# Designing a minibinder for asparagine synthetase

The target is the glutamine amidotransferase type-2 domain of glutamine-hydrolyzing asparagine synthetase 3 from Bacillus subtilis.

Target sequence: CGITGWVDFKKQLVQEKQTMDRMTDTLSKRGPDDSNVWGEHHVLFGHKRLAVVDIEGGRQPMACTYKGDTYTIIYNGELYNTEDLRKELRARGHQFERTSDTEVLLHSYIEWQEDCVDHLNGIFAFAVWDEKRNLLFAARDRLGVKPFFYTKEGSSFLFGSEIKAILAHPDIKARVDRTGLSEIFGLGPSRTPGTGIFKGIKEIRPAHALTFSKD

The site combines an exposed strand with neighbouring loops. A 90-residue minibinder pairs its first strand with that strand and rests its first and fourth helices against the loops.

Starting binder: MEVRERPIWKKKNFAQLVDILLRLMRSHISDETYRELQRLREAGEYERSLRMMREVLRDPERVKGISPEERRFLLDSVERVLRELEKAEQ

All structures and binding outcomes here are computed, not measured. Each round makes substitutions in the parent, the best binder so far, and they carry forward only if the variant replaces it.

## Round 1

Q: Is p.Arg6Lys/p.Phe73Tyr better than the parent, worse, or the same?

A: Far worse, by prediction. Lys6 keeps the backbone hydrogen bond to target Ala209, but Tyr73 only grazes target Gly144 and Val145, where phenylalanine sits snugly. Binder Arg80 also loses its hydrogen bond to the target's Leu143 backbone. The added hydroxyl may suit this nonpolar patch poorly, though its effect is not isolated.

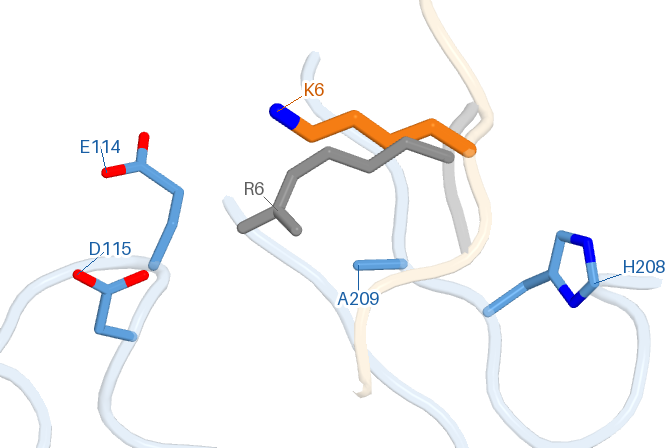
Binder p.Arg6Lys near target Asp115 and Ala209, with the old side chain gray, the new one orange and target residues blue. Here and below, any dashes link polar atoms that lie close in one sampled model; the text goes by what most predictions agree on, which may be fewer bonds.

## Round 2

Q: Can p.Met1Ile/p.Glu2Leu be regarded as beneficial?

A: No, it is predicted to be about neutral. Ile1 gives up target Phe9 and picks up Lys152. Both positions keep their backbone hydrogen bonds to the target, which may matter more than their side chains.

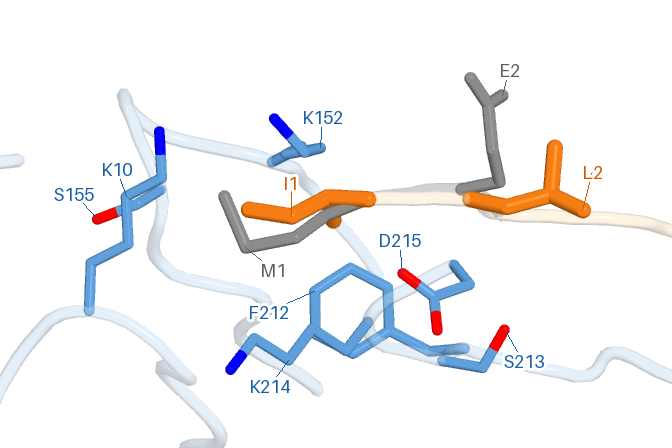
Binder p.Met1Ile/p.Glu2Leu beside target Lys152, Phe212 and Ser213.

## Round 3

Q: Is binding gained or reduced with p.Gln16Trp/p.Ile20Tyr?

A: Reduced, in the model. The rings reach target Gly122 and Ile123, but position 16 loses its hydrogen bond to target Arg142. Binder Leu21 and Phe73 lose contact with target Leu143 and Gly144 respectively, suggesting that the bulk unsettles the helices.

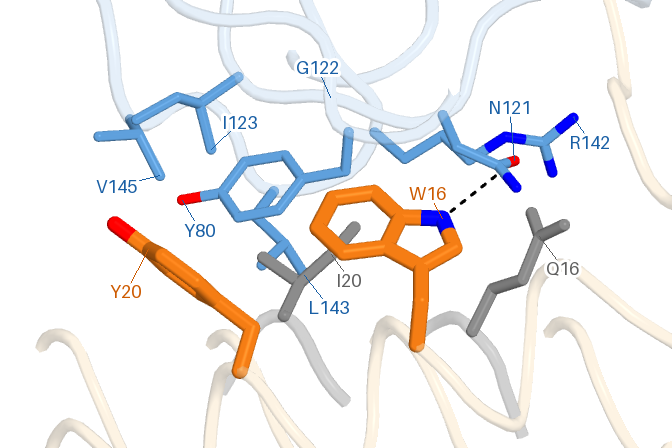
Binder p.Gln16Trp/p.Ile20Tyr near target Tyr80, Asn121 and Arg142.

## Round 4

Q: What is the binding consequence of p.Leu21Phe/p.Arg23Lys/p.Leu24Phe?

A: Greatly reduced predicted binding. The original residues rest on target Leu143, Tyr80 and Val145 respectively, whereas the variant cannot be placed reliably. Crowding by the rings is plausible, but no contacts confirm it.

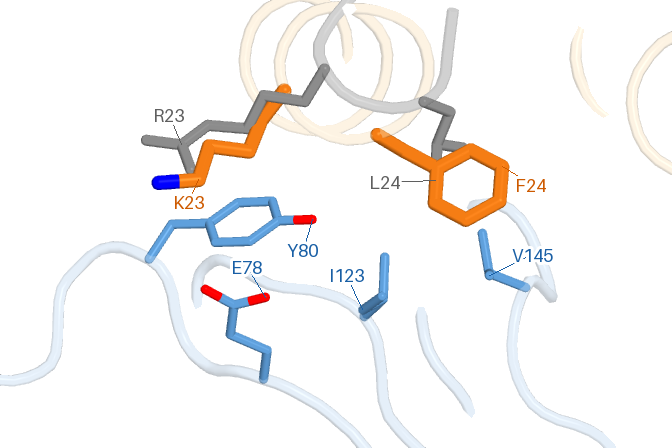
Binder p.Arg23Lys/p.Leu24Phe near target Tyr80 and Val145.

## Round 5

Q: If built, would p.Glu2Val/p.Ile8Tyr beat the parent?

A: Most likely yes, the prediction says, and it becomes the parent. Val2 adds contact with target Asp215. Tyr8 stays against target Val117, Ala207 and His208, trades Ala209 for Arg142, and hydrogen-bonds to the Arg140 backbone. Isoleucine's side chain cannot make that bond, although either substitution could contribute.

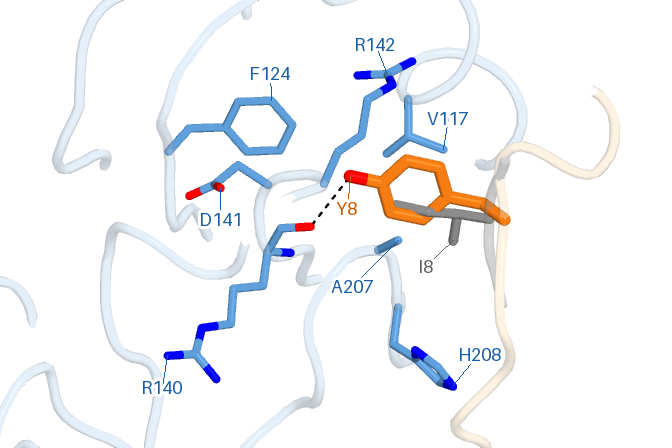
Binder p.Ile8Tyr among target Val117, Arg140 and Arg142.

## Round 6

Q: Does p.Tyr8Met/p.Leu21Trp/p.Phe73Glu bind better, worse, or the same?

A: Far worse, as modelled, with no dependable bound structure. Met8 lacks the hydroxyl for bonding to target Arg140, Trp21 adds bulk where leucine meets target Leu143, and Glu73 puts charge where a ring meets target Val145. Any of these could hurt.

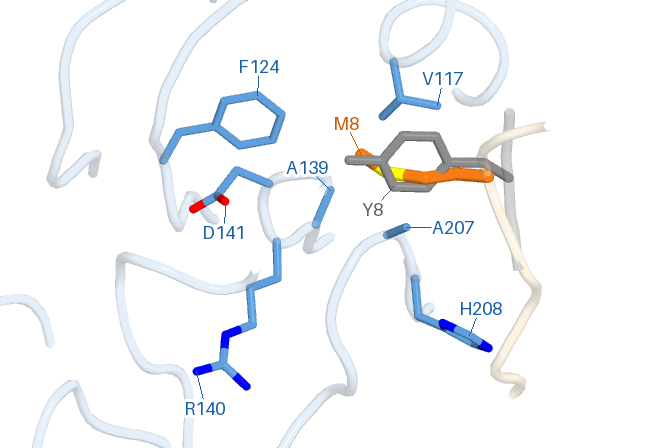
Binder p.Tyr8Met near target Val117 and Arg140.

## Round 7

Q: Does p.Met1Ala benefit target engagement?

A: No, its computed effect is negligible. Alanine still touches target Phe9 and Phe212 but loses Lys10, Lys152, Ser155 and the backbone bond to Lys214. Even that terminal bond appears dispensable.

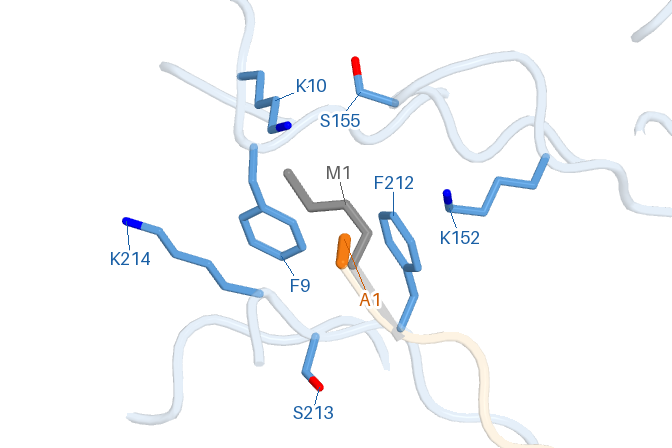
Binder p.Met1Ala beside target Phe9 and Phe212.

## Round 8

Q: Is binding gained or reduced with p.Arg6Tyr?

A: Neither; predicted binding is essentially unchanged. Tyr6 keeps the backbone bond to target Ala209 and now leans on that residue, while binder Gln16 gains a hydrogen bond to target Arg142. Extra contacts need not improve a design.

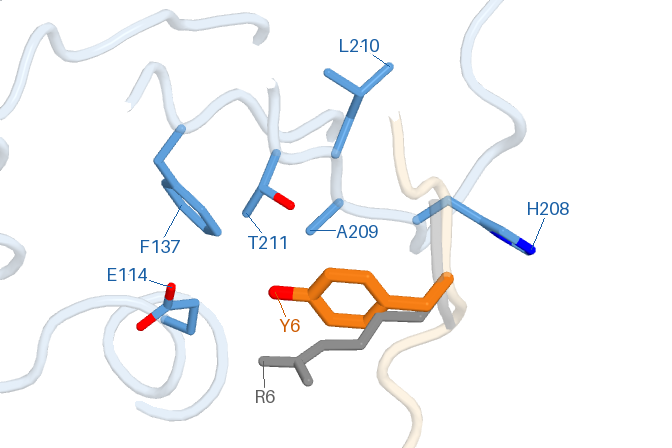
Binder p.Arg6Tyr beside target Ala209 and Thr211.

## Round 9

Q: What does p.Tyr8Trp/p.Leu24Ile/p.Val81Ala do to binding?

A: It weakens it, by prediction. Trp8 preserves tyrosine's hydrogen bonds and adds target Phe124, Asp141 and Ala209, while Ile24 settles onto target Val145. However, Ala81 loses a faint contact with target Leu143, and binder Arg80 loses its bond there. These losses may outweigh the gains, but the cause is unresolved.

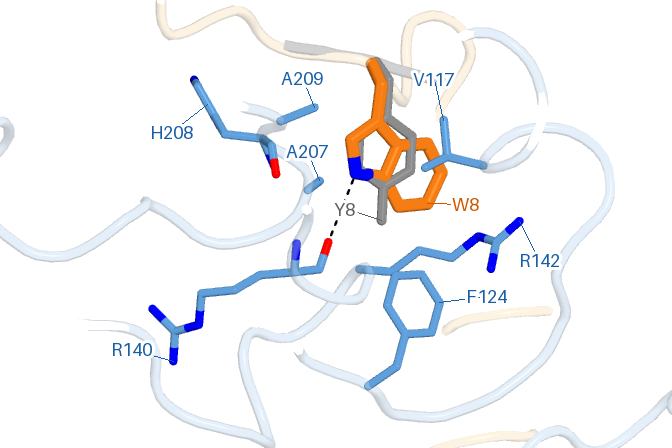
Binder p.Tyr8Trp among target Val117, Phe124 and Arg140.

## Round 10

Q: Would p.Met1Ala/p.Val2Ala/p.Pro7Phe outdo the parent if made?

A: Probably not; they are predicted to be about even. Ala1 touches less of the target but hydrogen-bonds to its Lys152, Ala2 loses target Asp215, and Phe7 adds target Ala207. Binder Glu5 also sheds contacts, so small changes may cancel.

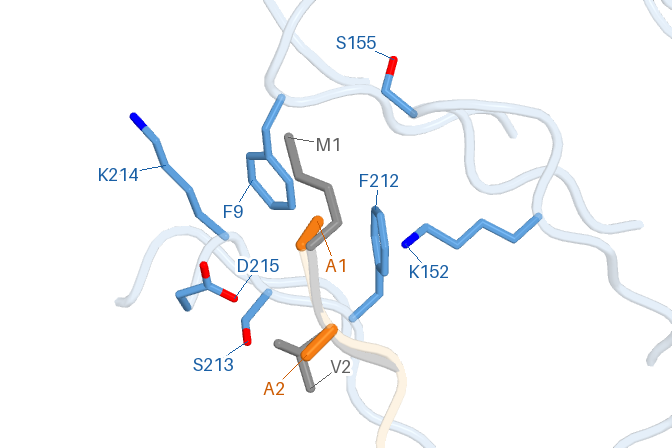
Binder p.Met1Ala/p.Val2Ala near target Lys152, Phe212 and Asp215.

## Round 11

Q: Is p.Leu24His better, worse, or the same?

A: Far worse, in the prediction. Leu24 only brushes target Tyr80 and Val145, and His24 still brushes Val145, so the contacts do not explain the drop. The rigid ring might disturb the binder's own packing.

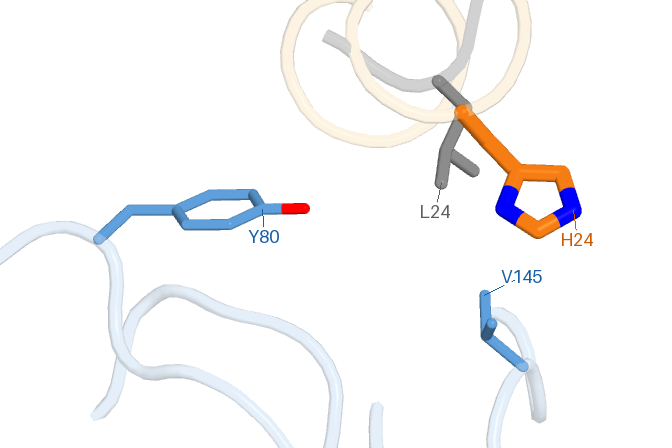
Binder p.Leu24His near target Tyr80 and Val145.

## Round 12

Q: Can p.Val3Asn/p.Arg6Pro/p.Phe73Ile be called beneficial?

A: No, it is predicted to be highly detrimental. Asn3 gives up target Phe157, Leu210 and Phe212 for a backbone bond to Thr211, suggesting a slipped strand. Pro6, lacking an amide hydrogen, loses the bond to target Ala209. Ile73 scarcely reaches target Gly144 and Val145. All three are suspects.

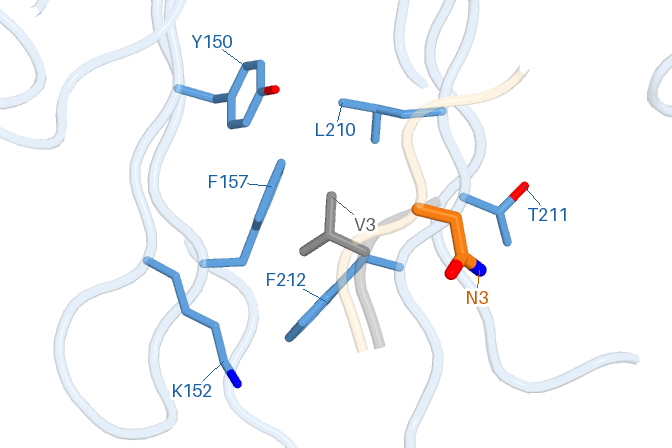
Binder p.Val3Asn beside target Phe157, Leu210 and Phe212.

## Round 13

Q: Does binding rise or fall with p.Glu5Asp/p.Ile20Ala/p.Ser77Asn?

A: It falls, as computed. The shorter Asp5 keeps the salt bridge to target Arg205 but loses hydrogen bonds to that residue's backbone and target Tyr150. Ala20 largely lets go of target Tyr80 and Leu143. Asn77 bonds to the target's Leu143 backbone as binder Arg80 stops doing so. Lost reach at positions 5 and 20 may contribute.

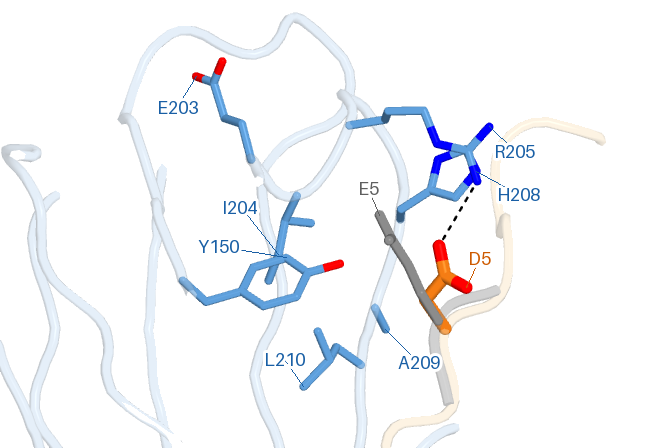
Binder p.Glu5Asp near target Tyr150 and Arg205.

## Round 14

Q: What is the binding consequence of p.Glu5Val/p.Trp9Lys/p.Ile20Thr?

A: Enhanced predicted binding, making this the parent. Val5, a residue well suited to strands, drops polar links to target Tyr150 and Arg205 and nestles against His208 and Leu210. Lys9 swaps contact with target Arg142 for a salt bridge to Asp115. Thr20, unlike alanine, holds on to target Tyr80 and Leu143. The gain belongs to the combination.

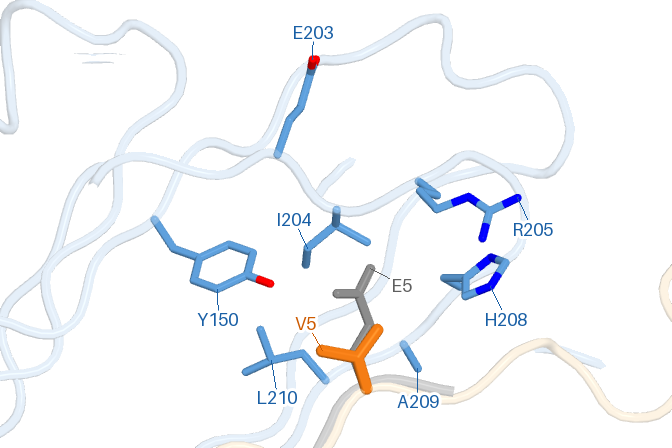
Binder p.Glu5Val beside target His208 and Leu210.

## Round 15

Q: If built, would p.Pro7Thr/p.Lys9Arg/p.Leu24Gln beat the parent?

A: Probably not; the model puts them about level. Thr7 adds a hydrogen bond to the target's Ala207 backbone, and Gln24 adds one to target Tyr80 while retaining Val145. Arg9 loses the salt bridge to target Asp115, but binder Arg6 takes it up, perhaps compensating.

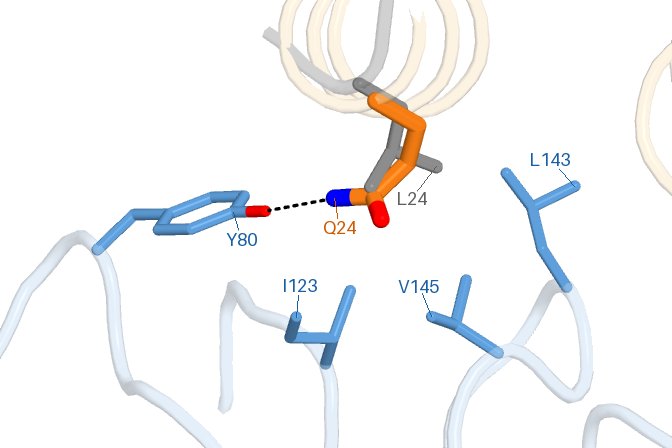
Binder p.Leu24Gln near target Tyr80, Ile123 and Val145.

## Round 16

Q: Is p.Lys12Pro better, worse, or the same?

A: Better, by prediction, and it is kept. Lys12 has no lasting target contact, whereas Pro12 rests on target Arg142. Binder Arg80 also gains contact with target Pro206. Proline restricts the backbone and may steady this loop in its bound shape.

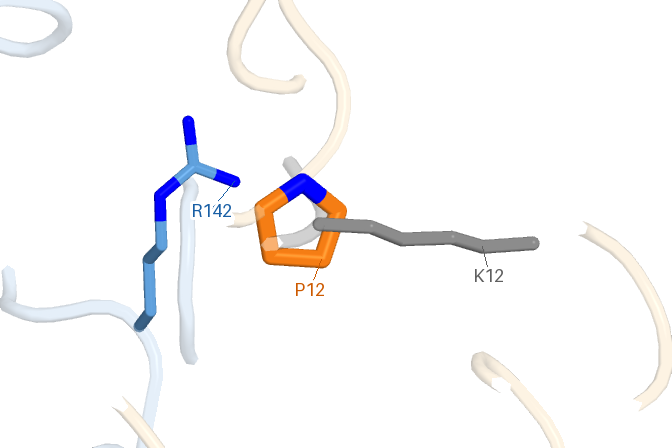
Binder p.Lys12Pro beside target Arg142.

## What this target wants

The best design carries p.Glu2Val/p.Glu5Val/p.Ile8Tyr/p.Trp9Lys/p.Lys12Pro/p.Ile20Thr. It is predicted to bind far better than the start, with a confidently modelled interface.

Final binder: MVVRVRPYKKKPNFAQLVDTLLRLMRSHISDETYRELQRLREAGEYERSLRMMREVLRDPERVKGISPEERRFLLDSVERVLRELEKAEQ

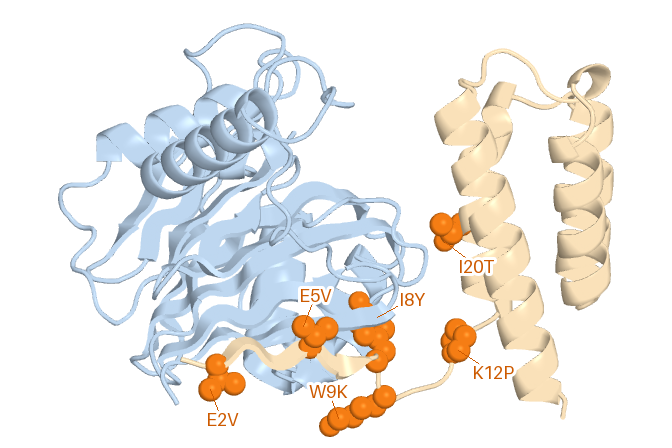
The final complex, with the target pale blue, the binder pale orange and side chains that differ from the start as orange spheres.

The predictions favor a binder strand whose positions 2, 4 and 6 make backbone bonds to target Ser213, Thr211 and Ala209, with valines at 3 and 5 covering the patch around target Leu210. Binder positions 1, 2, 6 and 7 tolerate varied side chains.

In the binder's loop, they favor proline at 12, the only improvement isolated by a single substitution. A hydrogen-bonding tyrosine at 8 and a lysine at 9 facing target Asp115 have support in combinations. On the helices, the favored arrangement sets Leu17, a medium-sized residue at 20, Leu21 and Phe73 against the target's Leu143 to Val145 loop, with binder Arg80 bonding to its backbone.

The predictions argue against histidine at binder position 24. More tentatively, since these come with other substitutions, they disfavor asparagine at 3, proline at 6, alanine at 20, large aromatics along the first helix and replacing Phe73.